User: How does this starting nanobody sit on its target, a bacterial transcriptional regulator?

Target: MSSTLEYIEFICNQIDEEWHPSYRKMFGDYFVYIRNKPIILVCDDVAYVKKLPCIASLMKDAESDIPFQGANEWYILDIEDRALVDEVVSALEKVSTVPLKRKRKKTP

Starting design: EVQLVESGGRLVRTGGSLRLSCAASGRTSGIHVMGWFRQAPGKEREVVAAIRLIDDATWHADFVKGRFTISRDNAKNTVYLQMNSLKPEDTAVYYCAATDLSIFDPAFVDYWGQGTQVTVSS

This is the structural model for those sequences.
């Protein structure tokens, strides 16, 4: 039904403290923040990251699933693979700081 | 392709009540969460309340402590923020926002309204 605080704390411990991991609970789910940016969604004790091009190669072998009804598919992140987590977090954090909004009126 | 139009912001006295409205128009079928942020002068924009549209589940920031209630009218694509027991520290521009995610954070907001000013006098 929802994620446990113990699991969220485990996830944060898998992330290098250099990234300043923190979390917020919303709608029974948790969001893990990396340098104050929401990067990992945790639903029903499963960690998800958004399917963005910057991590497609890293997540080539990952399972995908919908984290909640009505959602698009997200990659399931293997939180026990610390090296993968660090690379994925690094890539996602970088794109979160570049534009104010990716879905602007780009089509003339 | 979604427009959000806030209304209802005005000057009220401490202890007063106010209801903000946000009407959504355009291609709203992709919106998963709607809600409200606020930004006081000299401060960062902060999340106030959110509602998940599939089941009307709600979330409220701790600092509103049951004083604010988010709701919606599905037939009108309109989200409301009922604000009771208003305090001077609630003075801010209130922004309606929408996203296709269950994360309601400025970094993941897809659509912003223009904002409506709420001023609470002592």
């Amino acid at each position: 039904m929802s994620s446990t605080l113990e699991y969220i704390e485990f996830i944060c411990n898998q992330i290098d403290e250099e990234w300043h991991p923190s979390y917020r609970k919303m709608f029974g789910d948790y969001f893990v923040y990396i340098r104050n940016k929401p990067i990992i969604l945790v639903c029903d004790d499963v960690a998800y990251v958004k399917k963005l091009p910057c991590i497609a190669s890293l997540m080539k072998d990952a399972e995908s699933d919908i984290p909640f009804q009505g959602a698009n598919e997200w990659y399931i992140l293997d939180i026990e693979d610390r090296a993968l987590v660090d690379e994925v977090v690094s890539a996602l954090e970088k794109v979160s700081t570049v534009p104010l909004k990716r879905k602007r009126k780009k089509t003339p | 392709e979604v427009q959000l139009v806030e209304s209802g912001g005005r000057l009220v006295r401490t202890g007063g009540s106010l209801r903000l409205s946000c009407a959504a128009s355009g291609r709203t079928s992709g919106i998963h969460v709607m809600g409200w942020f606020r930004q006081a002068p000299g401060k960062e924009r902060e999340v106030v309340a959110a509602i998940r549209l599939i089941d009307d589940a709600t979330w409220h920031a701790d600092f509103v402590k049951g004083r604010f209630t988010i709701s919606r009218d599905n037939a009108k694509n309109t989200v409301y923020l009922q604000m009771n027991s208003l305090k001077p520290e609630d003075t801010a521009v209130y922004y309606c926002a929408a996203t296709d995610l269950s994360i309601f954070d400025p970094a993941f907001v897809d659509y912003w309204g223009q904002g409506t000013q709420v001023t609470v006098s002592s």

Advisor: It covers a largely hydrophobic patch of strands and loops. With each chain numbered sequentially, not by an antibody scheme, binder Val33 in CDR1 and Ala50, Arg52, Ala57 and Trp59 in CDR2 gather around target Phe27. Binder His32 and Ile54 meet target Phe68 and Gln69, respectively, while CDR3 spreads over target Met26, Phe31, Tyr33, Pro38, Phe68 and Trp74. All structures and binding outcomes here are computed, not measured.

User: Taking this design as the reference until a mutant outscores it, what does D110E do?

Advisor: Binder Asp110 in CDR3 forms a salt bridge with target Lys101. Computed binding is about the same, so the reference stays. Glutamate finds no lasting partner, suggesting that the bridge contributes little.

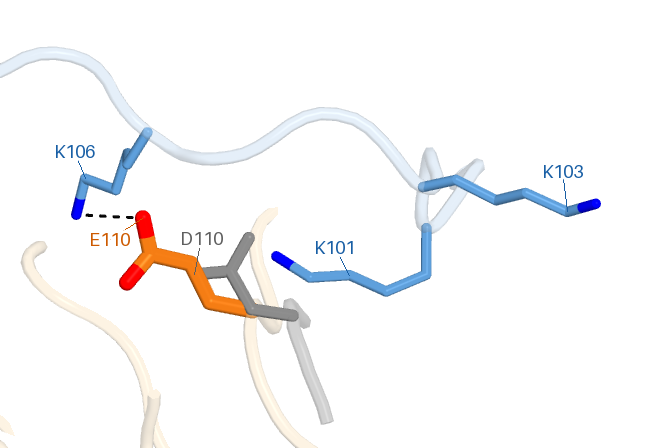
D110E near target Lys101, Lys103 and Lys106, with the old side chain gray, the new one orange and target residues blue. Each close-up shows one of several predicted models, with close polar atoms joined by dashes; some don't hold up in repeat predictions, and the text doesn't count them.

User: What about S102P with F104L?

Advisor: In CDR3, Ser102 rests against target Phe68, and Phe104 against target Met26. The pair is predicted to improve binding and becomes the reference. Both contacts persist in a shifted pose, and Pro102 also reaches target Leu41. Binder Ile103, Asp105 and Phe108 gain packing against target Tyr30, Tyr33 and Phe31, respectively. Proline may stiffen the loop while the smaller leucine lets it settle, but their effects cannot be separated.

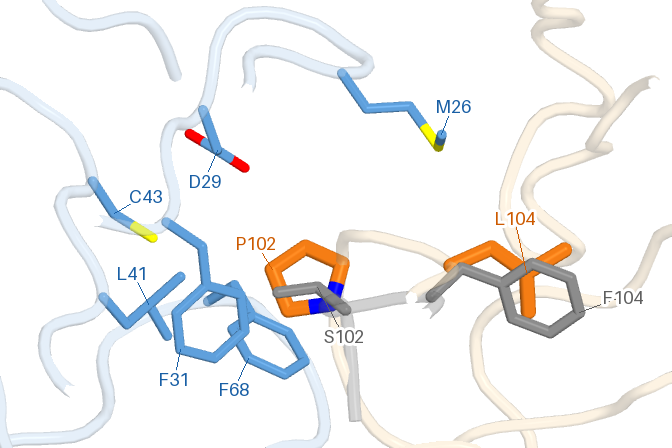
S102P and F104L beside target Met26, Leu41 and Phe68.

User: How do D105M and F108M fare together?

Advisor: Binder Asp105 has a salt bridge to target Arg24 and both hydrogen-bonds and packs with target Tyr33, while binder Phe108 lies against target Phe31 and Pro38. Predicted affinity increases, and both substitutions carry forward. Met105 lies along target Arg24, and Met108 touches target Phe31, Tyr33 and Pro38. Flexible nonpolar side chains may fit this surface well enough to outweigh the lost polar bonds.

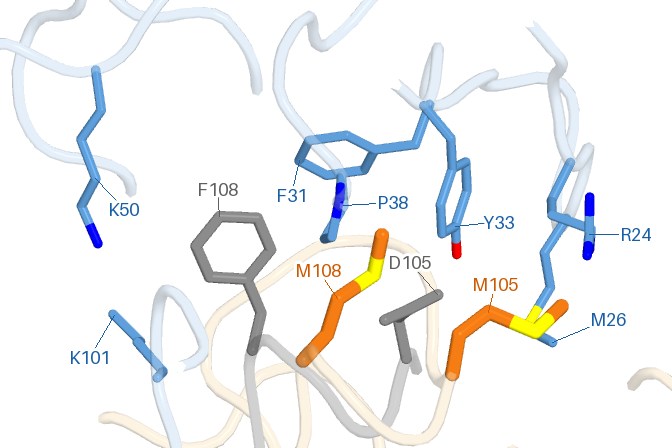
D105M and F108M with target Arg24, Phe31, Tyr33 and Pro38.

User: And A50Y, in CDR2?

Advisor: Binder Ala50 sits against target Met26 and Phe27. The mutant scores far below the reference and is set aside. It has no reliably predicted placement, probably because a tyrosine ring needs space that the target occupies.

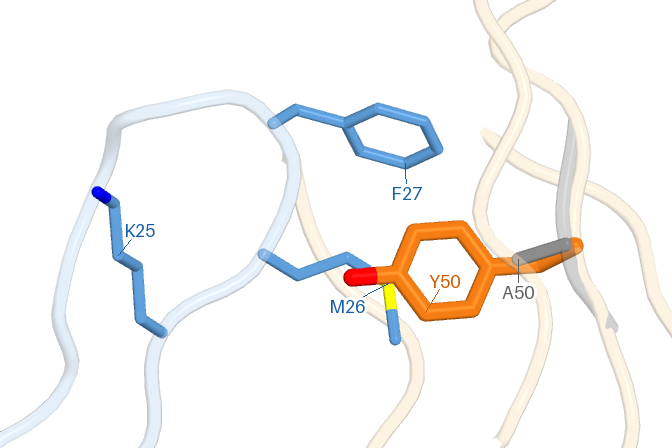
A50Y laid onto the reference pose, beside target Met26 and Phe27.

User: What happens with A57S and P102S?

Advisor: Binder Ala57 touches target Phe27, and binder Pro102 touches target Leu41 and Phe68. Computed binding goes down sharply, so neither substitution stays. The binding arrangement becomes uncertain. Serines may weaken both nonpolar contacts and loosen CDR3, though either change could account for most of the loss.

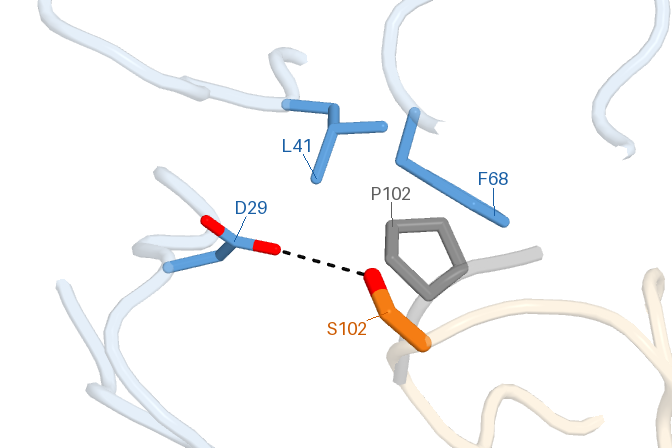
P102S beside target Asp29, Leu41 and Phe68.

User: What does L101S do?

Advisor: Binder Leu101 in CDR3 lies against the rings of target Phe31 and Trp74. Serine is predicted to impair binding greatly, and leucine stays. Ser101 only grazes target Phe68. The binder shifts, with its Ile103 leaving target Asp29 and its Arg52 gaining a hydrogen bond to the backbone of target Phe27. Serine is probably too small and polar to cover the two rings.

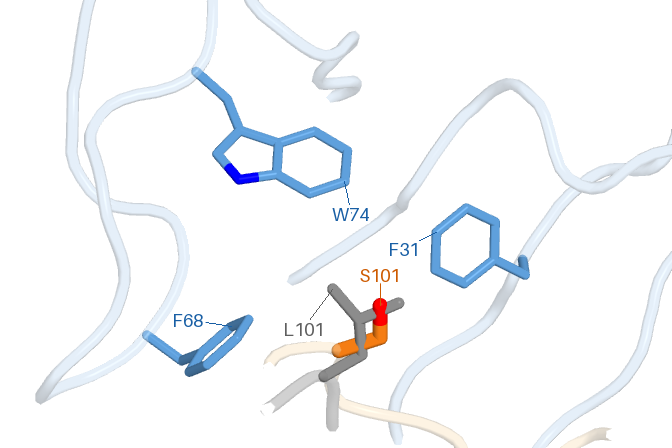
L101S with target Phe31, Phe68 and Trp74.

User: How about H32R, in CDR1?

Advisor: Binder His32 leans on target Phe68. The mutant is predicted to bind worse and is dropped. Arg32 keeps that contact and hydrogen-bonds to the backbone of target Gln69, but binder Ile54 loses target Gln69 and binder Leu101 loses target Trp74. The new bond apparently fails to repay the lost packing.

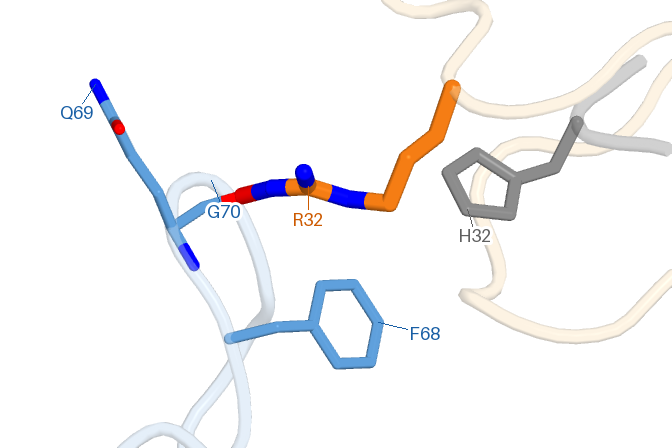
H32R beside target Phe68, Gln69 and Gly70.

User: And I103T?

Advisor: Binder Ile103 in CDR3 nestles among target Met26, Asp29, Tyr30 and Phe31. Predicted affinity decreases steeply, so the reference holds. Threonine reaches only Met26 and Phe31 of that group. Although branched like isoleucine, it is shorter and carries a hydroxyl, which likely leaves this site poorly filled.

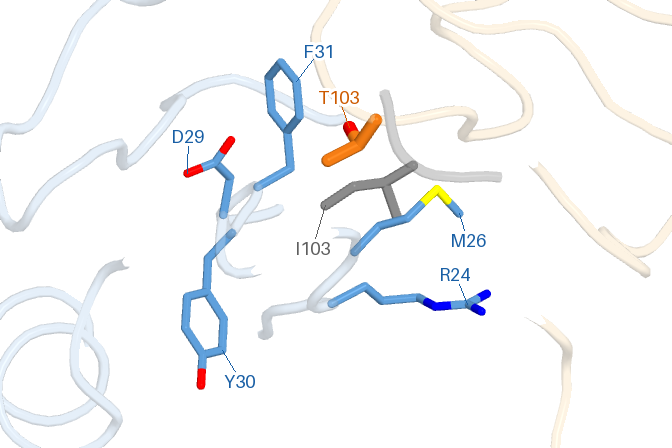
I103T among target Met26, Asp29, Tyr30 and Phe31.

User: What comes of M108L?

Advisor: Binder Met108 spans target Phe31, Tyr33 and Pro38. The mutant scores above the reference and replaces it. Leu108 keeps target Phe31 and Pro38 but gives up Tyr33, so the contacts alone do not explain the gain. Leucine is less flexible and may lose less freedom on settling into place.

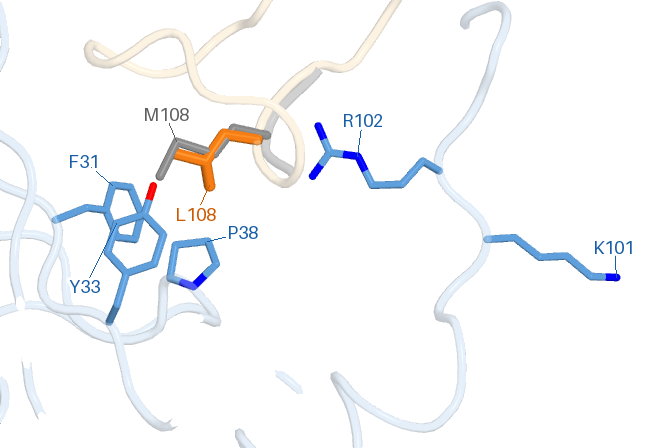
M108L near target Phe31, Tyr33 and Pro38.

User: How does P102R compare?

Advisor: Binder Pro102 now contacts target Asp29, Leu41 and Phe68. The mutant is predicted to bind much worse, and proline remains. Arg102 forms a salt bridge with target Asp29 and keeps Phe68, but loses Leu41. As the pose moves, binder Trp59 gains target Arg24 and the Lys25 backbone, and binder Leu101 gains target Gly70. However, binder His32, Ile54 and Ala57 lose their packing. Accommodating arginine seems to displace CDR1 and CDR2.

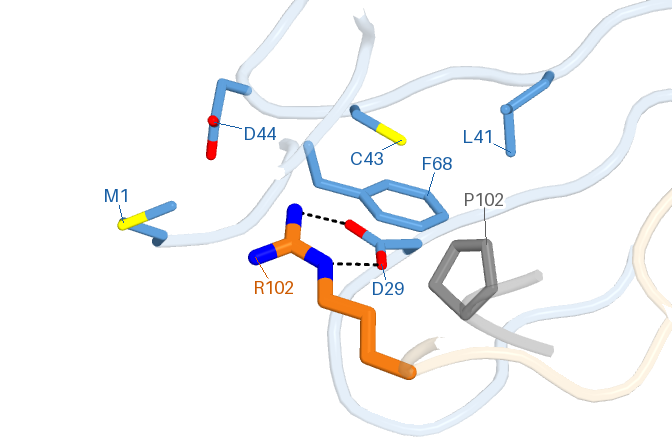
P102R with target Asp29, Leu41 and Phe68.

User: What about I103R?

Advisor: Binder Ile103 occupies the site lined by target Met26, Asp29, Tyr30 and Phe31. Computed binding goes far down, and isoleucine is kept. No dependable complex is predicted. Even with target Asp29 nearby, a long charged side chain probably fits badly among these mostly nonpolar neighbours.

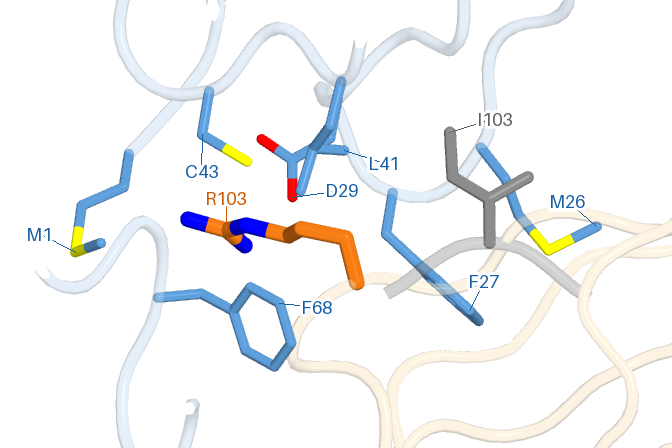
I103R laid onto the reference pose, near target Met26, Phe27 and Asp29.

User: And L101R combined with D110F?

Advisor: Binder Leu101 covers target Phe31 and Trp74, while binder Asp110 now just brushes target Lys103. The pair is predicted to impair binding and is not adopted. Arg101 still meets both rings but brings its positive charge near target Lys50, and Phe110 rests on target Pro99. Charge repulsion is a plausible cause, although neither substitution is examined alone.

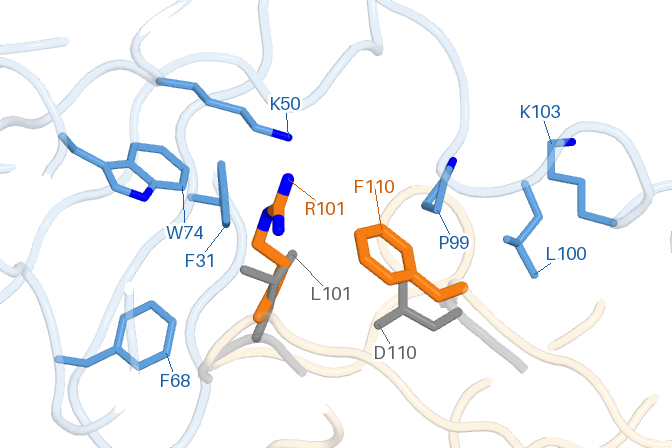
L101R and D110F with target Phe31, Lys50, Trp74 and Pro99.

User: What is the effect of V33A?

Advisor: Binder Val33 is part of the cradle around target Phe27. Predicted affinity decreases, so valine stays. Alanine hardly reaches the ring, suggesting that valine's extra methyl groups supply useful packing.

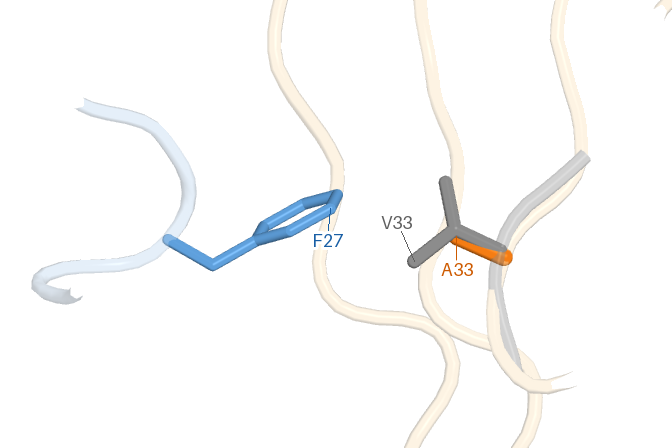
V33A beside target Phe27.

User: How about V33N with A50Y?

Advisor: Both original binder residues touch target Phe27, and Ala50 also meets target Met26. This mutant scores far below the reference, which stands. Its position on the target is unresolved. A50Y causes a large predicted loss by itself, so crowding may be explanation enough, and the effect of asparagine is unknown.

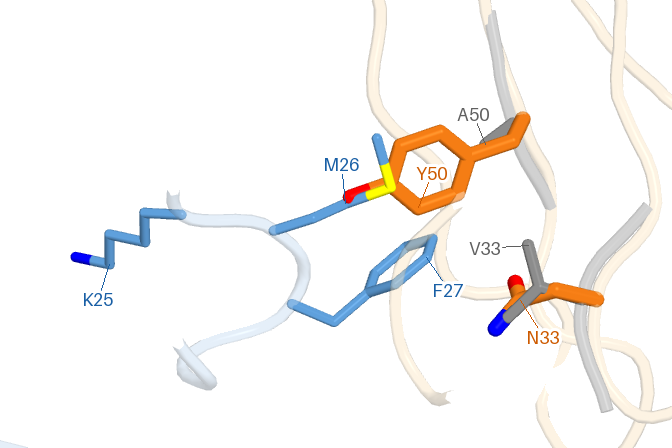
V33N and A50Y laid onto the reference pose, by target Met26 and Phe27.

User: What do R52F and L104K do?

Advisor: Binder Arg52 lies against target Phe27, and binder Leu104 against target Met26. Computed binding goes down heavily, and both substitutions are discarded. The new contacts cannot be assigned with confidence. A rigid ring may fit poorly at 52, or lysine may put charge against a nonpolar surface, or both.

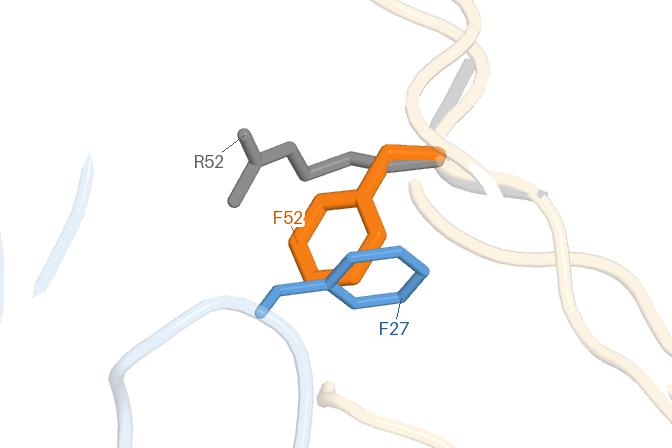
R52F laid onto the reference pose, next to target Phe27.

User: And L101M?

Advisor: Binder Leu101 sits on target Phe31 and Trp74. Predicted affinity is essentially unchanged, so the reference keeps leucine. Methionine touches the same rings, and binder Ile103 picks up target Lys25. Set beside the serine mutant, this suggests that position 101 needs nonpolar bulk more than one exact shape.

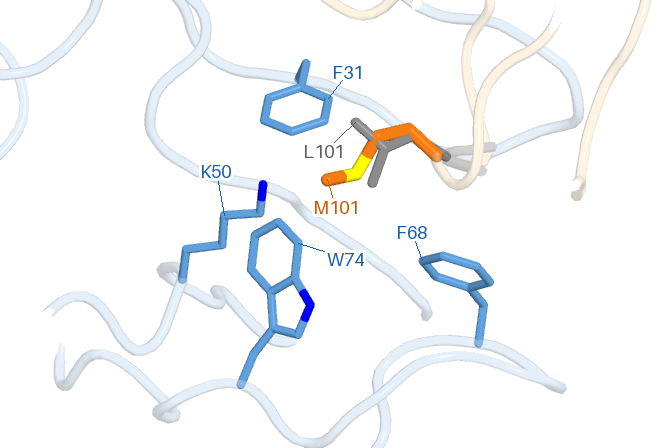
L101M with target Phe31, Lys50, Phe68 and Trp74.

User: What does D110N do?

Advisor: Binder Asp110 makes only glancing contact with target Lys103. The mutant is predicted to bind better and becomes the reference. Asn110 has no persistent target partner, so direct contacts do not explain this. Removing the negative charge may help indirectly, which would fit the earlier lack of change with glutamate.

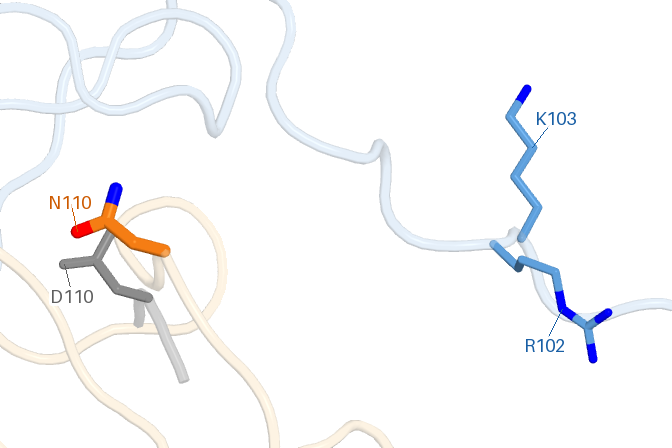
D110N near target Arg102 and Lys103.

User: How does R52I fare?

Advisor: Binder Arg52 flanks target Phe27. Predicted affinity decreases greatly, and arginine is retained. The mutant yields no trustworthy pose. Arginine's long chain and flat charged tip can lie along an aromatic ring, an arrangement that short, branched isoleucine probably cannot reproduce.

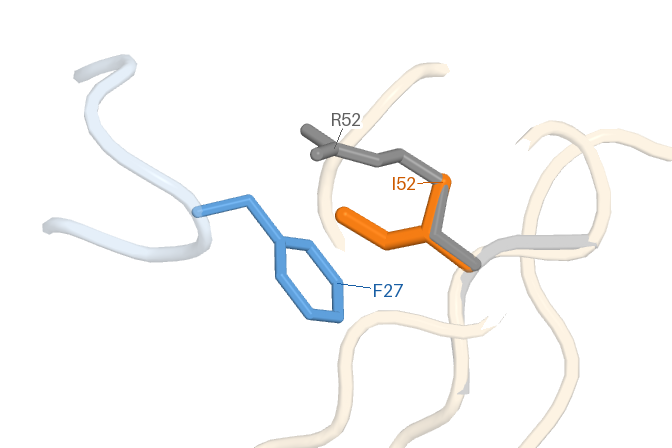
R52I laid onto the reference pose, beside target Phe27.

User: What about A50W with I51Y?

Advisor: Binder Ala50 contacts target Met26 and Phe27, whereas binder Ile51 only skims that ring. The pair is predicted to bind far worse, leaving the reference in place. Its placement is too uncertain to interpret. Tryptophan at 50 likely crowds the target, as proposed for tyrosine, though the change at 51 could also disturb the nanobody's own packing.

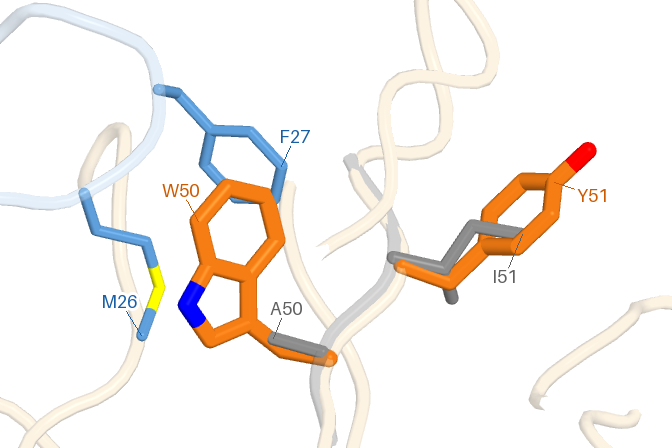
A50W and I51Y laid onto the reference pose, with target Met26 and Phe27.

User: Which design ranks highest overall?

Advisor: The one carrying S102P, F104L, D105M, F108L and D110N, all in CDR3. It scores far above the starting design, and its interface is predicted with confidence. That interface also includes binder Ala107 against target Pro38 and a salt bridge from binder framework residue Glu44 to target Lys101.

Final design: EVQLVESGGRLVRTGGSLRLSCAASGRTSGIHVMGWFRQAPGKEREVVAAIRLIDDATWHADFVKGRFTISRDNAKNTVYLQMNSLKPEDTAVYYCAATDLPILMPALVNYWGQGTQVTVSS

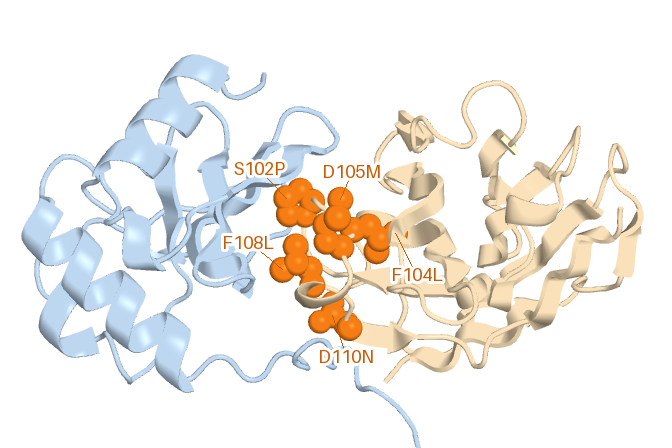
The whole final complex, with the target pale blue, the binder pale orange and side chains that differ from the start as orange spheres.

User: What does this target want from a binder?

Advisor: The predictions favor a close-fitting cradle for target Phe27, built from a small Ala50, a somewhat larger Val33 and a long Arg52, alongside Ala57 and Trp59. Against target Phe68, binder His32 is preferred to arginine.

They also favor a mostly nonpolar CDR3. Leucine or methionine at 101 covers target Phe31 and Trp74, Pro102 fits against target Leu41 and Phe68, and Ile103 fills the site by target Met26 and Phe31. Leucine is preferred to methionine at 108, and neutral asparagine to aspartate at 110. Binder Leu104 and Met105 fit the nonpolar pattern, though each is supported only as part of a pair.

The predictions argue against bulky rings at binder position 50, smaller side chains at 33, 52, 101 or 103, and arginine at 102, 103 and possibly 101. Here, a new hydrogen bond or salt bridge is not expected to improve binding if it costs the surrounding packing.